# Reading an antibody interface, mutation by mutation

A tryptophan on a beta strand stands out in this site, among phenylalanines, a methionine and loops bearing proline and arginine. The target is a galactose oxidase early set domain-containing protein from an unclassified Streptomyces, possibly a single domain of it.

Target sequence: MSGVPRAAQRYASTFQVATTTPGRVSKAVLVAPITSTHSVDTSQRRLELPIASRSGNNLVLRTPQSAKDAPPGFYMVFLLDDKGVPSTAQWVQLSPGA

Starting antibody Fv: VH: QVQLQESGPGLVAPSQSLSITCTVSGFSRTNDAVNWVRQPPGKGLEWLGMIFYNGSTYYNSALKSRLSISKDNSKSQVFLKMNSLHTDDTARYYCARLYHFIMTYWGQGTTVTVSS VL: DIVLTQSPASLSASVGETVTITCRASGNVDFLLAWYQQKQGKSPQLLVYYGTKLKDGVPSRFSGSGSGTQYSLKINSLQPDDFGSYYCQHFGAPYTFGGGTKLEIK

The predicted pose of the binder on its target:
Amino acid sequence: MSGVPRAAQRYASTFQVATTTPGRVSKAVLVAPITSTHSVDTSQRRLELPIASRSGNNLVLRTPQSAKDAPPGFYMVFLLDDKGVPSTAQWVQLSPGA
Amino acid sequence: QVQLQESGPGLVAPSQSLSITCTVSGFSRTNDAVNWVRQPPGKGLEWLGMIFYNGSTYYNSALKSRLSISKDNSKSQVFLKMNSLHTDDTARYYCARLYHFIMTYWGQGTTVTVSS
Amino acid sequence: DIVLTQSPASLSASVGETVTITCRASGNVDFLLAWYQQKQGKSPQLLVYYGTKLKDGVPSRFSGSGSGTQYSLKINSLQPDDFGSYYCQHFGAPYTFGGGTKLEIK
């Protein structure tokens, strides 16, 4: 169902995000909605996720390497154009584990 | 066709606890995040917290010690509990659903008055 | 936490006028900002999301602009139905609302 969060994603891994305009996406960012207890450093509110590949109507994004970069929990993922304006927003749950 | 409806006690005495229920109908969207927002009379909007489908909760840091948000997925209900009420907690309380991370679907709100 | 400062706090204007309401953030919010309209006794209604995008069904005389820490909501050619309160909101850690702007008929 649209709007349903995807299954929890592991660190040091990849996941897909659907987009009708993968060529217009300049960057992808991970944003904690309210859970950053370490937000004394504002750079930790947003974390760029590398784009591993662009294929069809999808982007493959890399998750953070470890929980030190982004604590476990729910995050917003935004796909941004070259002016930084979001075009797609999706929930991602990061989970510790393997 | 997402609909939300709040149900609360109306009048509550100071130092008591407040309990409000948000009933979500339409697509049975129990796996989405639900937010609580309040508005004192004549004042602005204040975000209280949210609950995700798996039960994870996040709270306004100023109010966290007095708030509890929980849910019952089988009844499509989300609950707000606030302890140790003050007269300053008098407000209209809303629940709201996110769509693309924006509070797009709002209930009508329920007024809670904290008074002796 | 991000603090949102709306100005003006209140505004009187006539039907047909154009008004601009501003929202200044204490830190960079990068288009993670929405605008809501709230009429007396009603729930808030979304107008603009992601800083500049108009929600479907909202009249085109409403527009959002800005970037970084400075955002504005412009209402061209005010209609009687536009009077009420307006709130900006940041929807990234944490969710916070601006203090509101009350738009009254002159």
């Amino acid at each position: 169902m649209s709007g349903v969060p995807r299954a929890a994603q592991r660190y040091a891994s990849t996941f897909q995000v659907a987009t009708t305009t993968p060529g217009r996406v300049s960057k992808a960012v991970l944003v904690a909605p309210i859970t950053s207890t370490h937000s004394v450093d504002t750079s930790q509110r947003r974390l760029e996720l590398p784009i591993a590949s662009r294929s069809g109507n999808n982007l493959v994004l890399r998750t953070p390497q470890s929980a030190k970069d982004a604590p476990p929990g729910f995050y917003m993922v935004f796909l941004l154009d070259d002016k930084g304006v979001p075009s797609t927003a999706q929930w991602v749950q990061l989970s510790p584990g393997a | 066709q997402v609909q939300l409806q709040e149900s609360g006690p109306g009048l509550v005495a100071p130092s008591q606890s407040l309990s409000i229920t948000c009933t979500v109908s339409g697509f049975s969207r129990t796996n989405d995040a639900v937010n609580w927002v309040r508005q004192p009379p004549g004042k602005g909007l204040e975000w209280l917290g949210m609950i995700f489908y798996n039960g994870s909760t996040y709270y306004n840091s100023a109010l966290k010690s007095r708030l509890s948000i929980s849910k019952d997925n089988s009844k499509s209900q989300v609950f707000l509990k606030m302890n140790s009420l003050h007269t300053d907690d008098t407000a209209r309380y809303y629940c709201a659903r996110l769509y693309h991370f924006i509070m797009t679907y709002w209930g009508q709100g329920t007024t809670v008055t904290v008074s002796s | 936490d991000i603090v949102l400062t709306q100005s003006p706090a209140s505004l009187s204007a006539s039907v047909g006028e154009t008004v601009t309401i501003t929202c200044r953030a204490s830190g960079n919010v990068d288009f993670l900002l929405a605008w809501y309209q709230q009429k007396q006794g009603k729930s808030p209604q979304l107008l603009v999301y992601y800083g500049t995008k108009l929600k479907d069904g909202v009249p085109s005389r409403f527009s959002g602009s800005g970037s970084g820490t400075q955002y504005s909501l412009k209402i061209n050619s005010l209609q009687p139905d536009d009077f009420g309160s307006y709130y900006c909101q940041h929807f990234g850690a944490p969710y916070t609302f601006g203090g509101g702007t009350k738009l009254e008929i002159k």

Every structure here, and every verdict on binding, comes from computation rather than experiment.

Antibody residues are labelled heavy or light and numbered sequentially along each chain; all others belong to the target. Each step mutates the reference, the best design so far.

## 1. Light F91->I

Q: Is light F91->I, in CDR-L3, likely to harm binding?

A: No, it is predicted to be beneficial, and the variant becomes the reference. The phenylalanine rests against target F78, whereas the smaller isoleucine finds no steady partner. Light F31 also loses target P86, and light L32 loses target R46. These losses do not explain the gain.

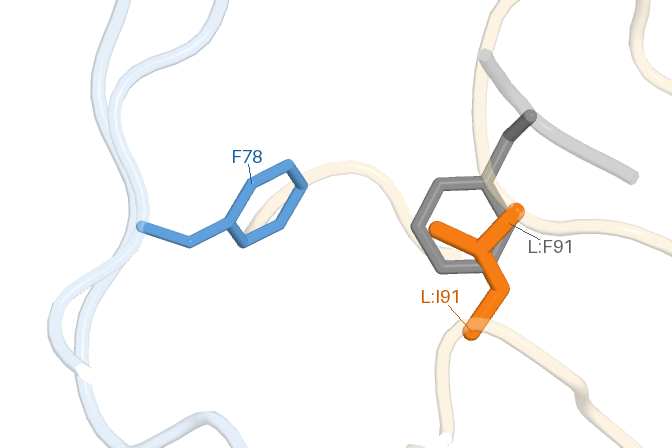
Light F91->I beside target F78, with the old side chain gray, the new one orange and target residues blue. The close-ups each come from a single predicted structure, whose polar contacts are dashed; some don't hold up in repeat predictions, and the text doesn't count them.

## 2. Light A93->G

Q: Which binds more strongly, light A93->G or the reference?

A: The reference, by a wide predicted margin. This CDR-L3 alanine packs against target P33 and I34 and forms a backbone hydrogen bond with P33. Glycine only grazes that loop, probably because it lacks the methyl group and loosens the backbone.

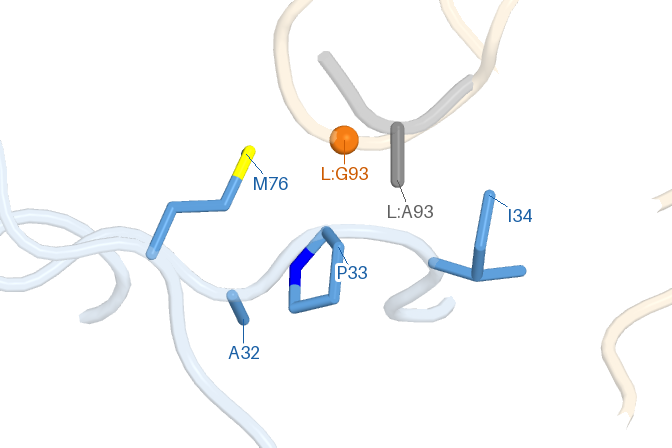
Light A93->G with target A32, P33, I34 and M76.

## 3. Light G92->L

Q: Would light G92->L, in CDR-L3, help or hurt the interaction?

A: It is predicted to hurt. Glycine skims target P33 and M76, while leucine presses against V31, P33 and R45. The pose shifts, adding contacts along target P86 to T88 but separating heavy F52 from target F74, among other losses. The extra bulk seems to fit only by displacing the antibody.

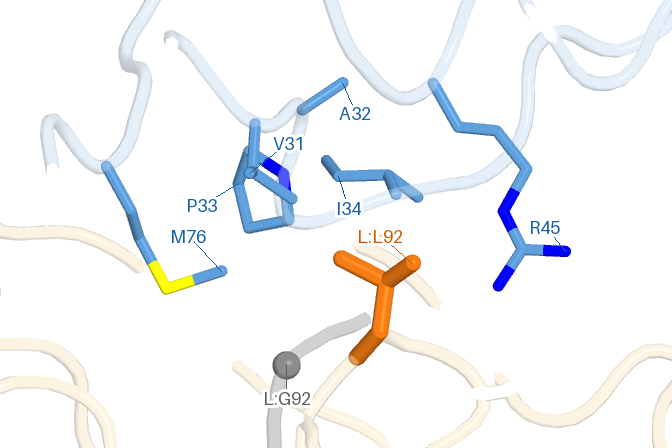
Light G92->L with target V31, A32, P33, I34, R45 and M76.

## 4. Heavy H100->P

Q: Is heavy H100->P, in CDR-H3, a poorer binder than the reference?

A: Yes, it is modelled as poorer. Histidine lies against target M1 and hydrogen-bonds to its backbone, while proline merely brushes S2, G3 and W91. Proline cannot donate a hydrogen bond and restricts the loop, either of which may matter.

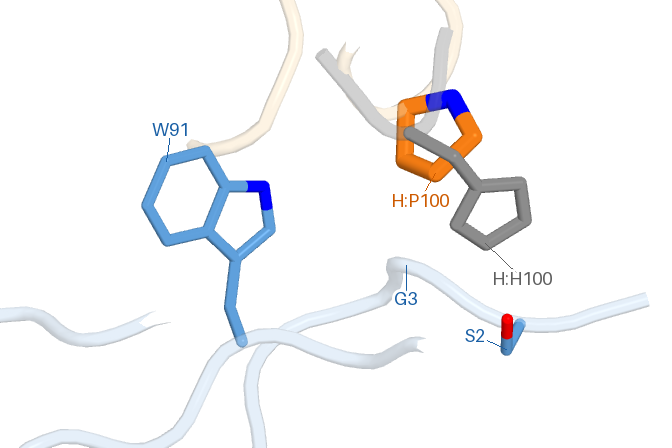
Heavy H100->P with target S2, G3 and W91, the old binder laid onto the new pose.

## 5. Heavy F101->G

Q: Is heavy F101->G, in CDR-H3, likely to harm binding?

A: No, a large benefit is predicted, and this variant becomes the reference. Phenylalanine contacts target M76, F78, A89, Q90 and W91; glycine hardly reaches M76 and W91. The pose shifts: heavy N31 meets target F74, heavy Y58 hydrogen-bonds to the F74 backbone, and heavy L98 settles against target W91. Heavy H100 leaves target M1, and light A93 leaves target I34. The ring may have been propping the antibody away from a better fit.

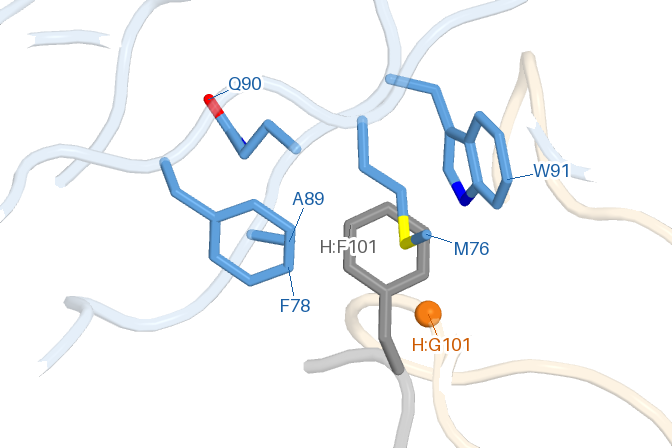
Heavy F101->G with target M76, F78, A89, Q90 and W91.

## 6. Light G92->P

Q: How does light G92->P rank against the reference?

A: The reference is predicted to bind far more strongly. Glycine sits lightly by target V31, A32, P33 and M76. Proline packs against V31, but light I2 and N28 lose target R45, and light I91 loses its recently acquired contact with target M76. CDR-L3 may need glycine's small size or backbone freedom here.

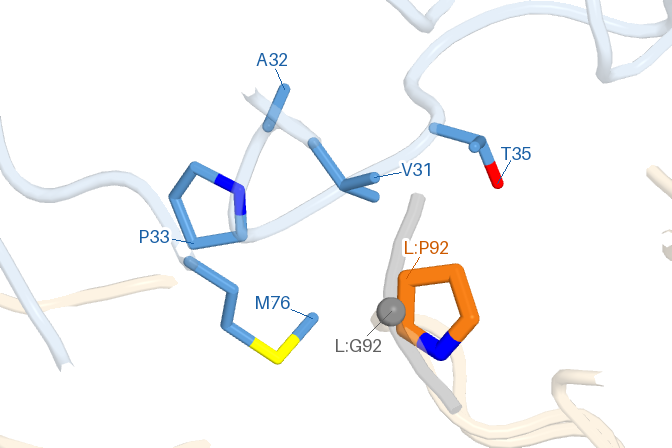
Light G92->P with target V31, A32, P33, T35 and M76.

## 7. Heavy Y53->W

Q: Would heavy Y53->W, in CDR-H2, help or hurt?

A: It is expected to hurt. Tyrosine has no steady contact in the reference, and tryptophan reaches target M76 and W91. However, the pose shifts, parting heavy N31 from target F74, heavy W47 from target I34, and heavy M50 from target P33. The new packing apparently costs more than it returns.

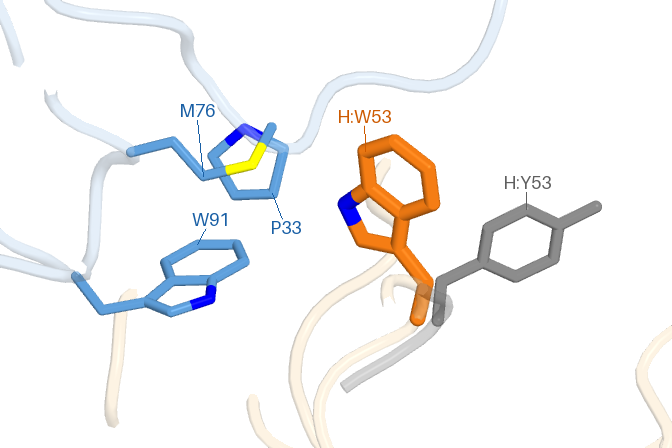
Heavy Y53->W with target P33, M76 and W91, the old binder laid onto the new pose.

## 8. Light G92->L

Q: With heavy G101 now in place, is light G92->L a poorer binder than the reference?

A: Yes, far poorer by prediction. Leucine turns glycine's glancing contacts with target V31 and M76 into packing, and light A93 regains target I34. Yet heavy W47 and M50 lose target I34 and P33, and heavy Y58 loses its hydrogen bond. As with the other substitutions here, room for a side chain seems lacking.

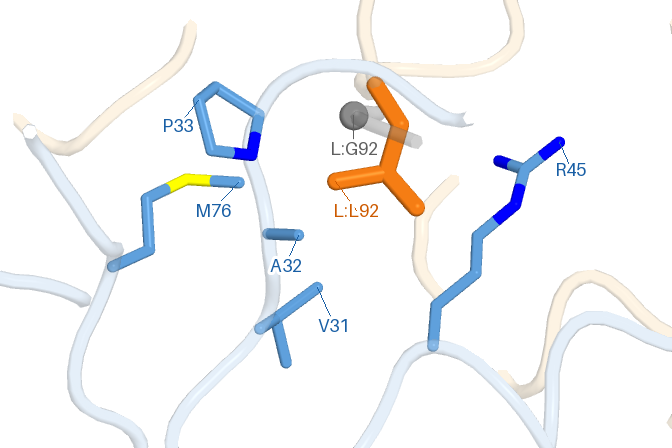
Light G92->L with target V31, A32, P33, R45 and M76.

## 9. Light Y95->W

Q: Is light Y95->W, in CDR-L3, likely to harm binding?

A: Yes, harm is predicted. Tyrosine rests against target P33; tryptophan instead hydrogen-bonds to its backbone and packs against M76. Light V29 gains a hydrogen bond to target R46, but light A93 loses its bond with target P33, and heavy W47 and M50 lose that loop. The larger ring probably crowds its neighbours.

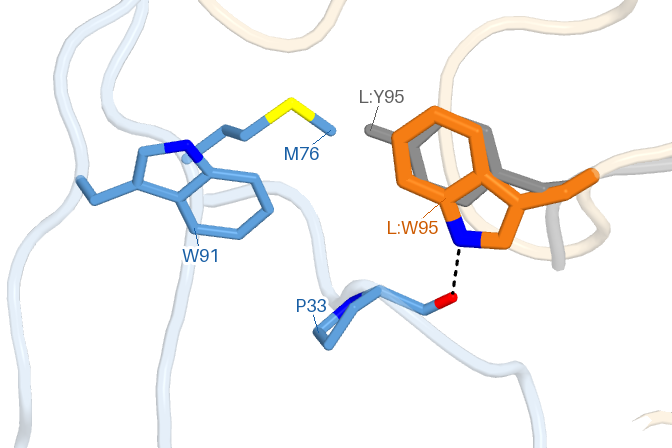
Light Y95->W with target P33, M76 and W91.

## 10. Light Y50->K

Q: Which binds more strongly, light Y50->K or the reference?

A: The reference is computed to be much stronger. This CDR-L2 tyrosine spans target F78, P86, S87 and T88 and hydrogen-bonds to the A89 backbone. Lysine engages only P86, taking over a backbone hydrogen bond from light K53, while light F31 loses target G84 and V85. A slender, charged chain seems a poor substitute for a broad ring.

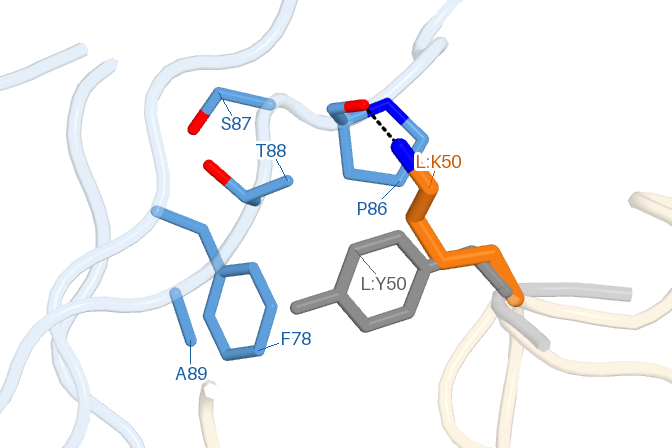
Light Y50->K with target F78, P86, S87, T88 and A89.

## 11. Heavy F52->W

Q: Would heavy F52->W, in CDR-H2, help or hurt?

A: It is predicted to hurt badly. Both rings pack against target F74 and W91, so tryptophan adds no partner. Meanwhile heavy N31, W47 and M50 lose target F74, I34 and P33 respectively, suggesting that phenylalanine already fills the space.

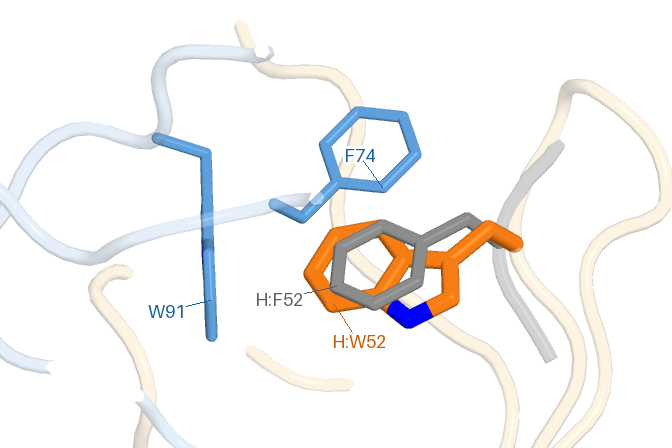
Heavy F52->W with target F74 and W91.

## 12. Heavy T30->G

Q: Is heavy T30->G, in CDR-H1, a poorer binder than the reference?

A: No, it is modelled as roughly equivalent, and the reference stays. Threonine and glycine both just graze target R6, so this peripheral side chain probably contributes little.

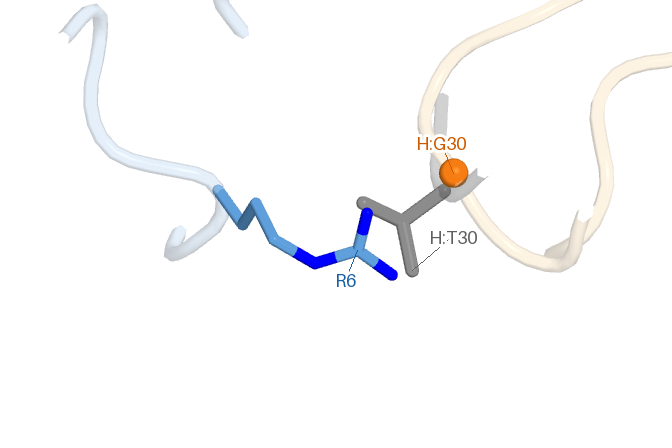
Heavy T30->G with target R6.

## 13. Heavy S56->D

Q: Is heavy S56->D, in CDR-H2, likely to harm binding?

A: Yes, it is predicted to be harmful. Serine sits against target F74, whereas aspartate contacts and hydrogen-bonds to W91. Heavy N31 loses target F74, and light N28 and A93 lose hydrogen bonds to target R45 and T35. A charge may be unwelcome in this aromatic patch.

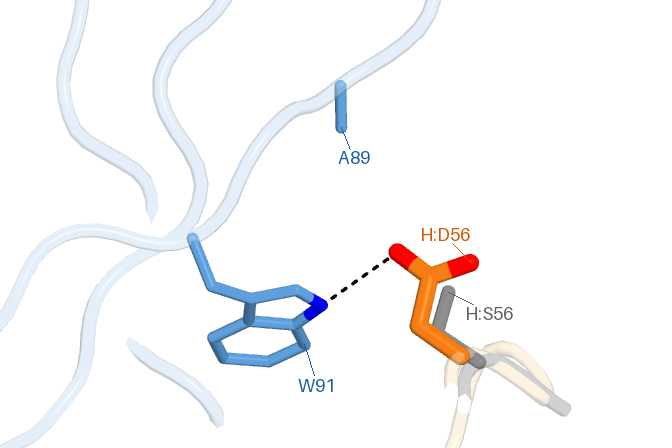
Heavy S56->D with target A89 and W91, the old binder laid onto the new pose.

## 14. Light L32->W

Q: How does light L32->W, in CDR-L1, rank against the reference?

A: The reference is predicted to be far stronger. Leucine nestles among target V31, R46, F78 and P86; tryptophan keeps all but P86. Light A93 gains contacts with target P33 and I34, but heavy W47 and M50 lose them, and heavy Y58 loses its hydrogen bond. Tryptophan may be too large for this hollow.

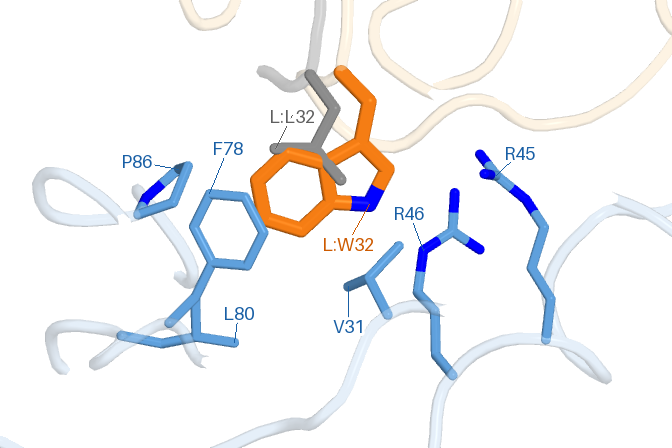
Light L32->W with target V31, R45, R46, F78, L80 and P86.

## 15. Light L32->F

Q: Would light L32->F help or hurt?

A: Neither, really: predicted binding is about the same, and the reference stays. Phenylalanine keeps leucine's partners and adds target L80. Light N28 switches its hydrogen bond from target R45 to R46, while light F31 loses target P86 and light Y50 loses its bond to target A89. A single ring apparently fits, with gains and losses balancing.

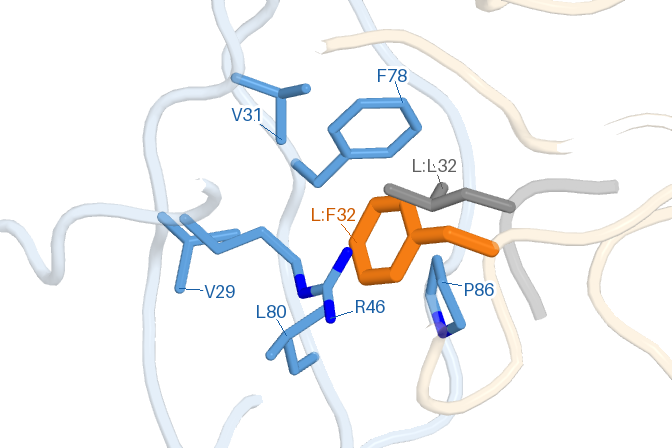
Light L32->F with target V29, V31, R46, F78, L80 and P86.

## 16. Heavy Y58->T

Q: Is heavy Y58->T, in CDR-H2, a poorer binder than the reference?

A: Yes, it is predicted to be much poorer. Tyrosine bridges target P33, I34 and F74 and hydrogen-bonds to the F74 backbone. The shorter threonine holds no steady contact, and the antibody adopts a different pose, suggesting that the tyrosine is an anchor.

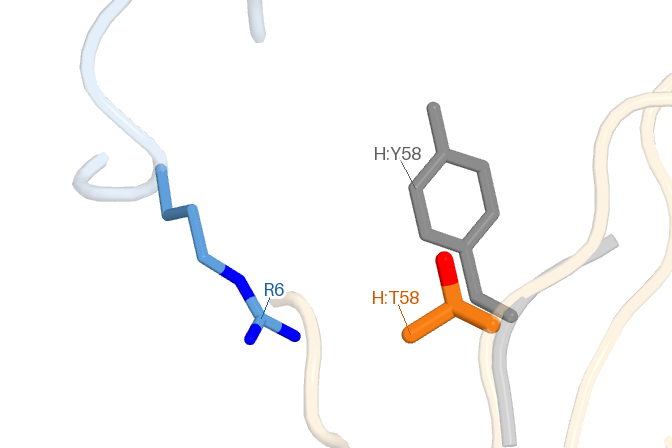
Heavy Y58->T with target R6, the old binder laid onto the new pose.

## 17. Light H90->P

Q: Is light H90->P, in CDR-L3, likely to harm binding?

A: No, it is predicted to be neutral, and the reference stays. Histidine only brushes target R45, and proline makes no steady contact. Light N28 loses its bond to target R45 and light L32 loses target V31, at little apparent cost.

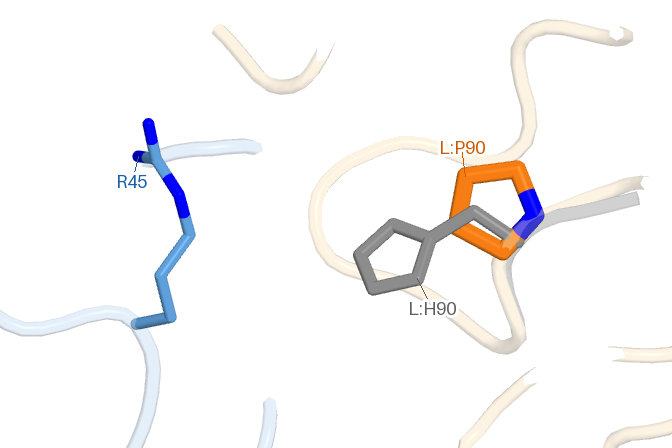
Light H90->P with target R45.

## What this target wants

The best design carries light F91->I and heavy F101->G. It is predicted to bind far better than the start, with a confidently modelled interface.

Final sequence: VH: QVQLQESGPGLVAPSQSLSITCTVSGFSRTNDAVNWVRQPPGKGLEWLGMIFYNGSTYYNSALKSRLSISKDNSKSQVFLKMNSLHTDDTARYYCARLYHGIMTYWGQGTTVTVSS VL: DIVLTQSPASLSASVGETVTITCRASGNVDFLLAWYQQKQGKSPQLLVYYGTKLKDGVPSRFSGSGSGTQYSLKINSLQPDDFGSYYCQHIGAPYTFGGGTKLEIK

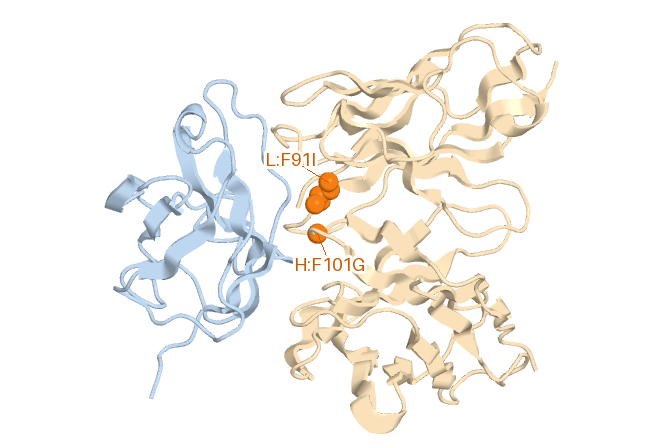
The final complex, with the target pale blue, the binder pale orange and side chains that differ from the start as orange spheres.

The predictions favor aromatic rings at the main contacts: heavy F52 against target F74 and W91, heavy Y58 between target F74 and the P33 loop, and light Y50 across target F78 and P86 to A89. Light 32 suits a moderate hydrophobic residue, leucine or phenylalanine.

Elsewhere they favor restraint: glycine at heavy 101 and light 92, alanine at light 93, serine at heavy 56, and isoleucine over phenylalanine at light 91. Heavy 30 and light 90 tolerate the changes tried.

They disfavor new tryptophans at heavy 52 and 53 or light 32 and 95, charge at heavy 56 or light 50, and proline at heavy 100 or light 92. Above all, avoid added bulk that pulls heavy W47 and M50 off target I34 and P33, a loss that repeatedly accompanies weaker predicted binding.